Side-chain substitutions in a minibinder against a DUF1249 protein

A tyrosine on one of the target's helices lies between the two helices of the starting binder, hydrogen bonding to each. The target is a DUF1249 domain-containing protein from Halomonadaceae, possibly a single domain of it, and the minibinder has 63 residues. All structures and effects on binding are computed, not measured.

Target sequence: MHRHETSITLNDLIYAVIPNLNSAEKLVFSTLDSLIEEATTPLDILKRTEQRQAFGLEVHRIRINLEHLLNSYRPEVDAILRSEGEHQGPVVEADHHEADAIRSAIDIYQHVCAFQRGERPHPHLNAKSSWQTFIAQTVTAWHQHCLYNVAIGLSGLPV

Starting binder: MTKKELRKKIKEVTKQRDKVADEIQRKSNKGEDYEEESREFSALSEKFDRLWEQLQEVEKAEQ

Modelled complex:
Amino acid sequence: MHRHETSITLNDLIYAVIPNLNSAEKLVFSTLDSLIEEATTPLDILKRTEQRQAFGLEVHRIRINLEHLLNSYRPEVDAILRSEGEHQGPVVEADHHEADAIRSAIDIYQHVCAFQRGERPHPHLNAKSSWQTFIAQTVTAWHQHCLYNVAIGLSGLPV
Amino acid sequence: MTKKELRKKIKEVTKQRDKVADEIQRKSNKGEDYEEESREFSALSEKFDRLWEQLQEVEKAEQ
Repeated sequence: MHRHETSITLNDLIYAVIPNLNSAEKLVFSTLDSLIEEATTPLDILKRTEQRQAFGLEVHRIRINLEHLLNSYRPEVDAILRSEGEHQGPVVEADHHEADAIRSAIDIYQHVCAFQRGERPHPHLNAKSSWQTFIAQTVTAWHQHCLYNVAIGLSGLPV
Repeated sequence: MTKKELRKKIKEVTKQRDKVADEIQRKSNKGEDYEEESREFSALSEKFDRLWEQLQEVEKAEQ
């Protein structure tokens, strides 16, 4: 198993990456739930339910890998928590799967924030409809990425 | 602003954002409109990012 140095500290992971992911995923799940409730055809209901399930699988993958990483740093995590964030801890060394999970967690948060900065895909829609469309399109892209990786049995394949 | 003050402010913003996210979830479950809460979430996330960047700058300057 190969480990690589990341660009973030254990403190960054605990106090920025993870809290930002937690907050962002609540918004994505809430939006997907709204899309399911508003769907009017059986085909649309199925599509939106599959999108919610795909996002849930991606979040689960991220959390398993972050938990594994934090467990390998348990004494350092405890020290940081006791110091209430004054200890920076080490720069995180992660395997390929753990590093991908960190990147995916940051990506989810950044996608949510990009929309909030006014990067709307549909400028003529009202705010709710534009937000729902943005989330559905983003989850579709994550879903296709997840299915592609499973189908070929390779993690991190760029296409 | 000191490192300690920045960390305290970041903690406060994180708590506020989590409360807004929980409110969005409750309103979504009831079928209520949460557009204002979504804007508040965005504003708090922008504030978090600014404070986090300031904290990194202060820590870098003290090296």

The tyrosine is target Tyr109, and the site around it is mostly helical, with a loop spanning Glu84 to Gln88. Each trial modifies the best design so far, initially the starting binder, and is compared with it. Substituted residues belong to the binder, and the partners they contact belong to the target.

Trial 1, Ser42Gln/Ser45Tyr, enlarges two serines on the binder's second helix that rest against Gln116 and Tyr109, respectively. Predicted affinity decreases sharply, and no reliable pose emerges. A second aromatic ring may not fit beside target Tyr109, although the substitutions are not tested separately.

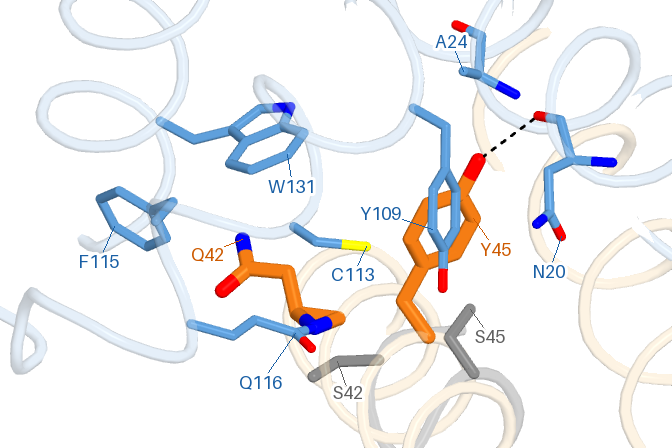
Ser42Gln/Ser45Tyr near target Tyr109 and Gln116, with old side chains gray, new ones orange and target residues blue. In every panel, a dashed line is a polar contact in that particular model; a bond that most other predictions lack is treated as absent in the text.

Trial 2 is Arg7Ala/Ser38Gln. Arg7, on the first helix, lies against Gly85 and Glu86 and hydrogen bonds to the Gly85 backbone, while Ser38 grazes Gln116. The pair is predicted to impair binding. Ala7 only brushes Glu84, and Gln38 makes marginal contact with Gln116 and Trp131. The likely cost is the arginine's reach into the acidic loop.

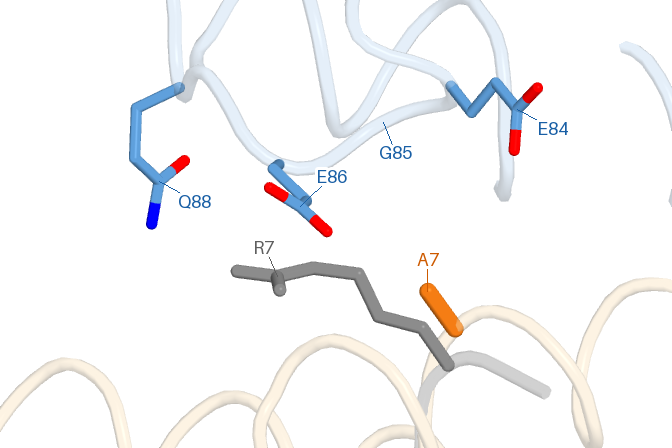
Arg7Ala beside target Glu84, Gly85, Glu86 and Gln88.

In trial 3, Gln25Arg/Phe41Ala replaces a glutamine at the edge of Ser30 and a ring seated on Ser23 and Leu27. The calculation disfavors the variant. The binder adopts a different pose, with Arg25 forming salt bridges to Asp95 and Glu98. Alanine may be too small to hold target Leu27, or the arginine may draw the binder elsewhere.

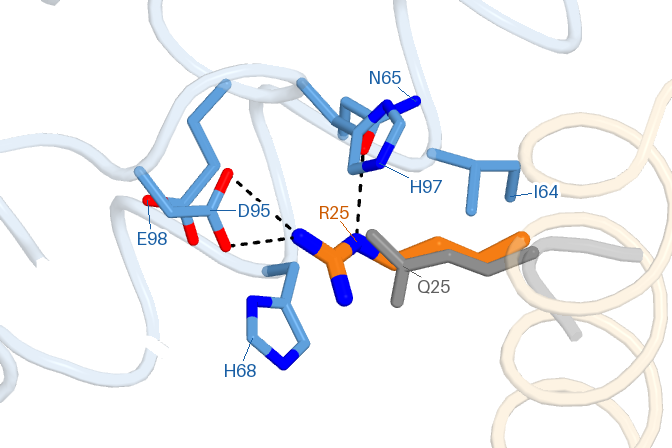
Gln25Arg near target Asn65, Asp95 and Glu98, with the old binder laid onto the new pose.

Trial 4, Ser45Asn/Trp52Lys, alters the serine against Tyr109 and the tryptophan covering Asp12, Tyr15 and Ala16. It is predicted to destabilize the complex severely, and the binder cannot be placed with confidence. Lysine probably substitutes poorly for a broad ring, and asparagine may crowd target Tyr109.

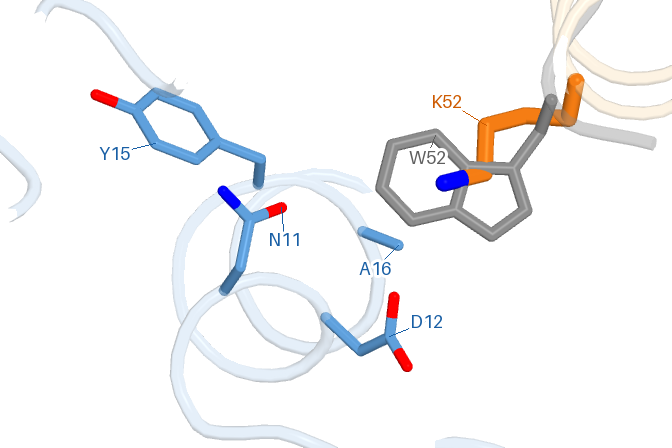
Trp52Lys beside target Asp12, Tyr15 and Ala16.

Trial 5, Arg7Lys/Ser28Asn, changes the loop-binding arginine and a serine that hydrogen bonds to Ser34 and the Ser30 backbone. A large reduction in affinity is expected. Lys7 still meets Glu86 but loses the bond to Gly85, and Asn28 only skims Ser30, Asp33 and Ser34. Positive charge alone may not suffice at position 7, and asparagine may fit poorly at 28.

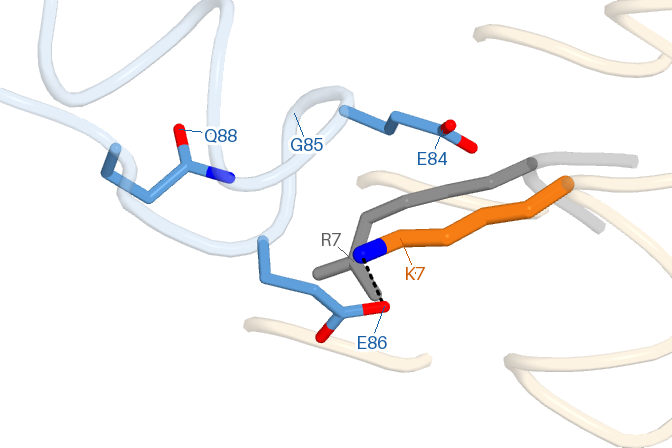
Arg7Lys beside target Gly85 and Glu86.

Phe48, which lies on Ala16 and Asn20, and Glu59, which hydrogen bonds to Gln88, change in trial 6, Phe48Leu/Glu59Asp. Predicted affinity decreases steeply, with no dependable pose. Both replacements keep the general chemistry but are smaller, so lost coverage or reach is a plausible cause.

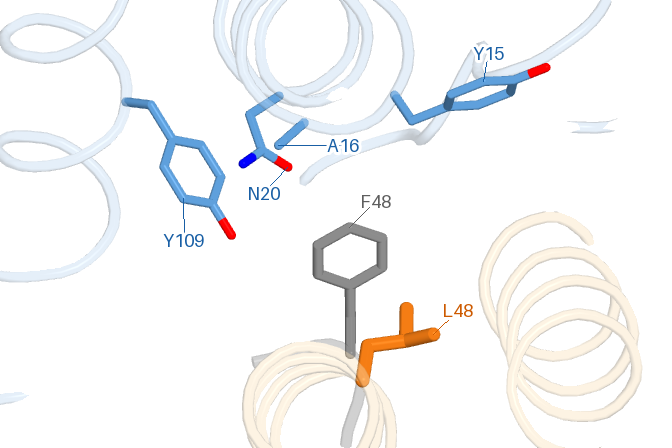
Phe48Leu near target Ala16 and Asn20.

Trial 7 is Lys11Leu/Ser42Ala. Lys11 has no persistent partner, and Ser42 rests on Gln116. The pair is predicted to improve binding and is carried forward. Leu11 now packs against Tyr15, while Ala42 retains Gln116. The added hydrophobic contact is a likely contributor, and alanine may also suit the helix better than serine.

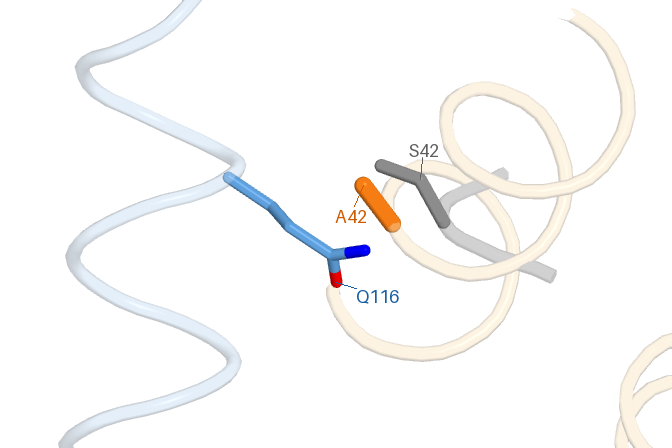
Ser42Ala beside target Gln116.

In trial 8, Ile24Thr/Asn29Lys replaces an isoleucine packed against Leu27 and an asparagine with no lasting target contact. Predicted affinity increases, and both substitutions are kept. Thr24 touches Leu27 and Ser30 only lightly, and Lys29 finds no steady partner. Elsewhere, binder Gln25 gains contact with Lys26, Phe41 reaches Ala24 and Tyr34 bonds to the Ser30 backbone, while Arg17 loses its bond to Ser23. The substituted residues' own contacts do not explain the gain, which may reflect a small reseating of the binder.

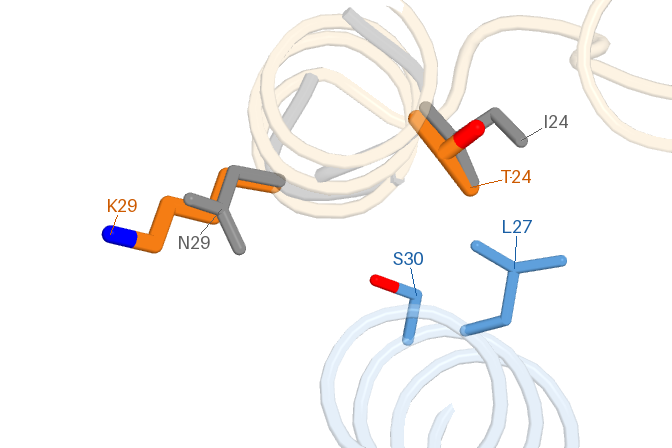
Ile24Thr/Asn29Lys with target Leu27 and Ser30.

Trial 9, Arg7His/Phe41Lys, changes the arginine on Gly85 and Glu86 and the ring now touching Ser23, Ala24, Leu27 and Val112. The calculation strongly disfavors it and yields no trustworthy pose. Histidine probably falls short of the loop, and lysine would bring a charge onto a largely nonpolar patch.

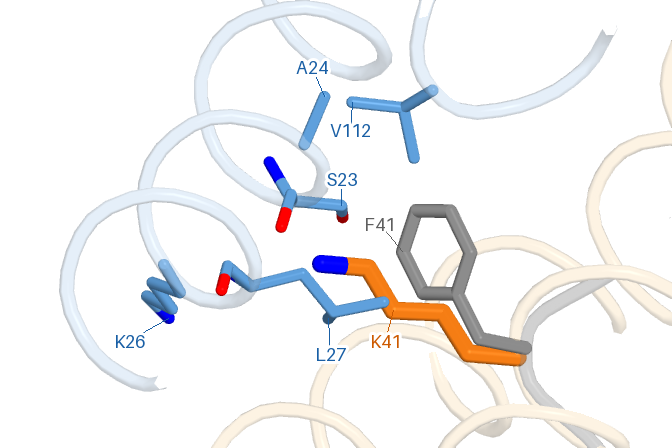
Phe41Lys near target Ala24, Leu27 and Val112, with the variant laid onto the earlier design's pose.

Trial 10 is Arg17Lys/Glu59Ile. Arg17 hydrogen bonds to Asn20 and Tyr109 and leans on Asn20 and Ser23, while Glu59 bonds to Gln88. The pair is predicted to impair binding greatly. Lys17 keeps the hydrogen bonds but not the packing, and Ile59 has no stable partner. Binder Arg7 shifts from Gly85 and Glu86 toward Gln88, and Asp18 loses its bond to Ser23. These losses appear to outweigh a new salt bridge from binder Lys4 to Glu86.

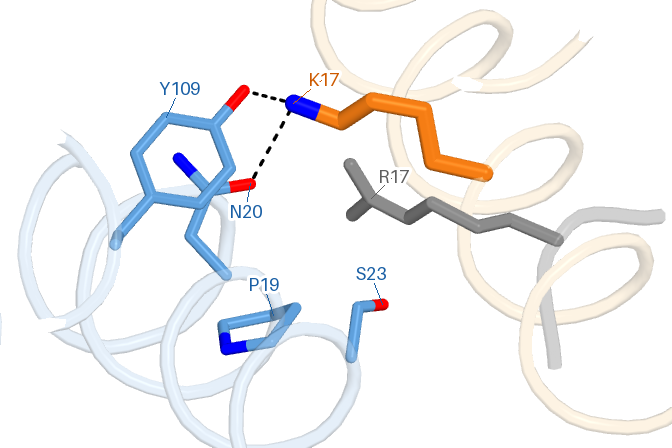
Arg17Lys among target Asn20, Ser23 and Tyr109.

Trial 11, Arg7Asn/Asp49Phe, replaces the hydrogen-bond partners of Gly85 and Tyr109. It is expected to reduce affinity markedly, and the pose is left uncertain. Asparagine is probably too short for the loop, and phenylalanine cannot accept a hydrogen bond from the tyrosine hydroxyl.

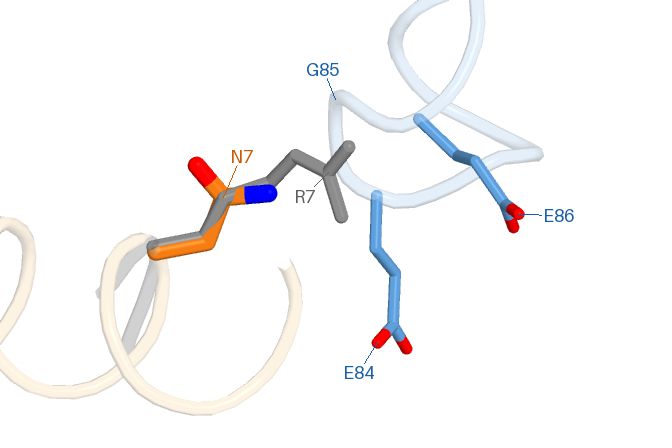
Arg7Asn near target Gly85 and Glu86, with the variant laid onto the earlier design's pose.

In trial 12, Gln25Ile/Phe48Ser alters the glutamine against Lys26 and the ring over Ala16 and Asn20. Predicted affinity decreases by a wide margin, and no pose is well defined. Together with trial 6, this suggests that position 48 needs its ring, though neither trial isolates it.

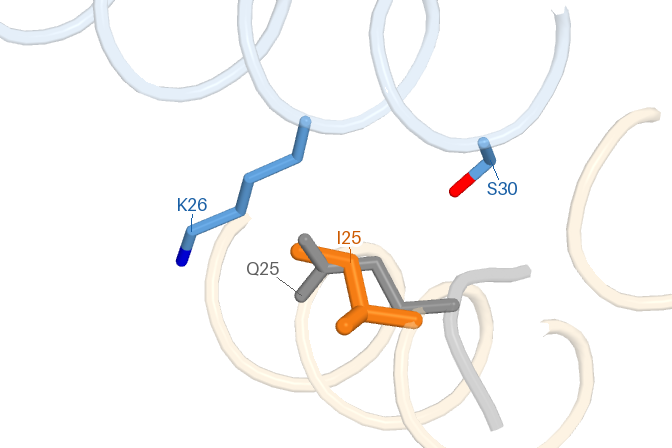
Gln25Ile beside target Lys26 and Ser30.

Trial 13, Thr24Ile/Trp52Phe, reverts the threonine that brushes Leu27 and Ser30 and shrinks the ring on Asp12, Tyr15 and Ala16. The complex is predicted to be greatly destabilized. Ile24 packs on Leu27 again, and Phe52 keeps Asp12 and Ala16 but loses Tyr15. The contacts that binder Tyr34 and Phe41 gained in trial 8 also disappear, so both the reversion and the smaller, wholly nonpolar ring may contribute.

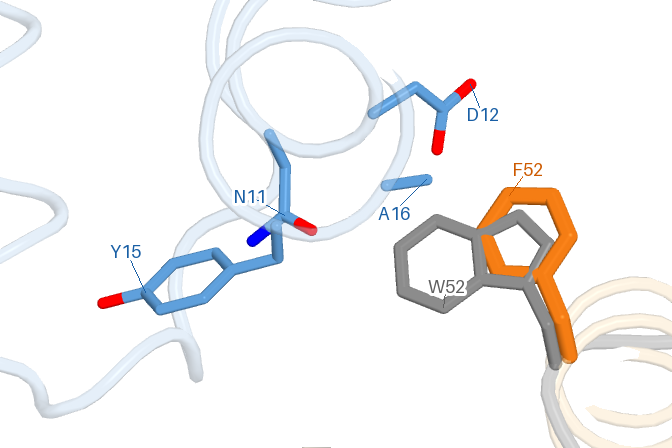
Trp52Phe beside target Asp12, Tyr15 and Ala16.

Trial 14 is Ser28Ala/Phe41Val. Ser28 hydrogen bonds to Ser30 and Ser34, and Phe41 spans Ser23, Ala24, Leu27 and Val112. The calculation favors the variant, which becomes the best design so far. Ala28 rests on Ser30, Val41 retains only Leu27, and binder Asp18 and Tyr34 lose their hydrogen bonds to the target. These reduced contacts do not account for the result, though compact nonpolar side chains may fit more easily.

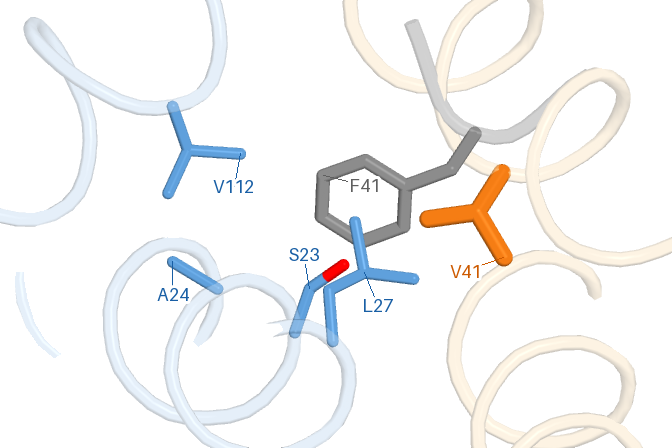
Phe41Val near target Ser23, Ala24, Leu27 and Val112.

Trial 15, Ala42Met/Glu59Met, replaces the alanine on Gln116 and the glutamate bonded to Gln88. Predicted affinity is essentially unchanged, and the pair is not kept. Met42 reaches both Gln116 and Trp131, and Met59 packs against Gln88. Added packing may offset the lost hydrogen bond. The room at position 42 also points to Tyr45 as the likelier problem in trial 1.

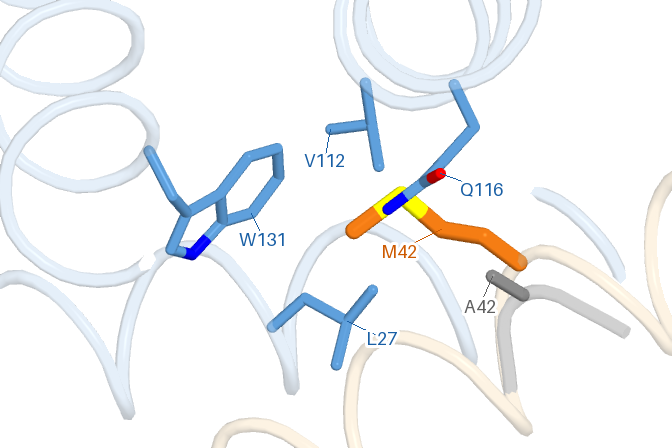
Ala42Met near target Gln116 and Trp131.

In trial 16, Ala28Ser/Trp52Tyr changes the alanine on Ser30 and the tryptophan on Asp12, Tyr15 and Ala16. The calculation shows no clear preference, so the best design so far stands. Ser28 regains its bond to the Ser30 backbone, while Tyr52 lies on Ala16 and hydrogen bonds to Asp12. That bond, unavailable to phenylalanine, may compensate for losing Tyr15.

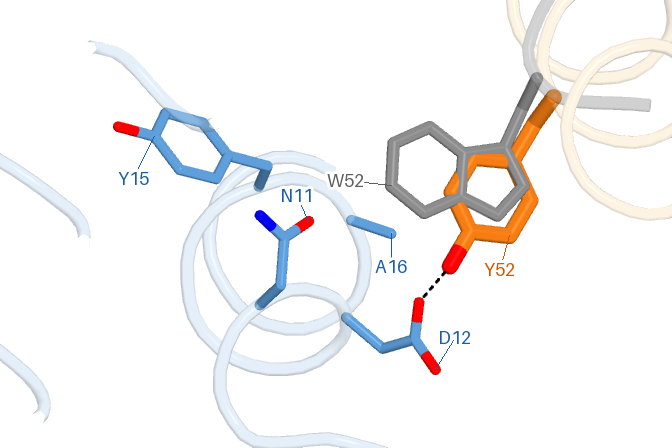
Trp52Tyr beside target Asp12, Tyr15 and Ala16.

The best design overall comes from trial 14 and carries Lys11Leu/Ile24Thr/Ser28Ala/Asn29Lys/Phe41Val/Ser42Ala. Its interface is confidently modelled, and its predicted affinity is far higher than that of the starting binder.

Final binder: MTKKELRKKILEVTKQRDKVADETQRKAKKGEDYEEESREVAALSEKFDRLWEQLQEVEKAEQ

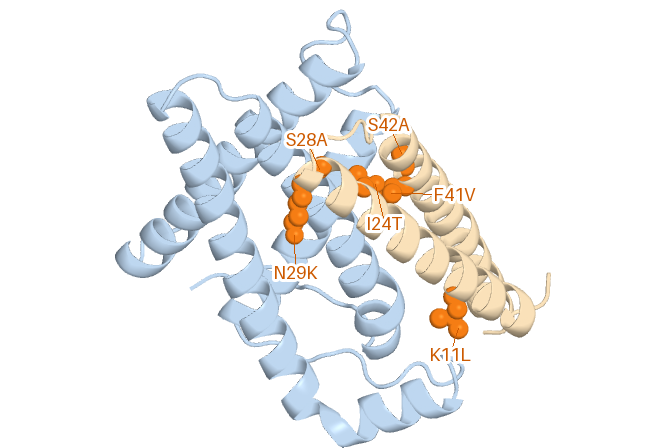
The final complex, with the target pale blue, the binder pale orange and side chains that differ from the start as orange spheres.

Because substitutions come in pairs, preferences at single positions remain inferences. The predictions favor binder Arg7 at the target's Gly85 and Glu86 loop, Arg17 against Asn20 and Ser23, and a small Ser45 with a hydrogen-bonding Asp49 at Tyr109. Along target Asp12 to Asn20, they favor Leu11, Phe48 and tryptophan or tyrosine at 52. Around target Lys26 to Ser30, the favored design keeps the Asp22 salt bridge and Gln25, with compact Thr24, Ala28 and Val41. Serine is tolerated at 28, and methionine at 42 and 59. The calculations argue against replacing Arg7 or Arg17, enlarging Ser45, removing the rings at 48 or 52, and placing a charge or a residue as small as alanine at 41.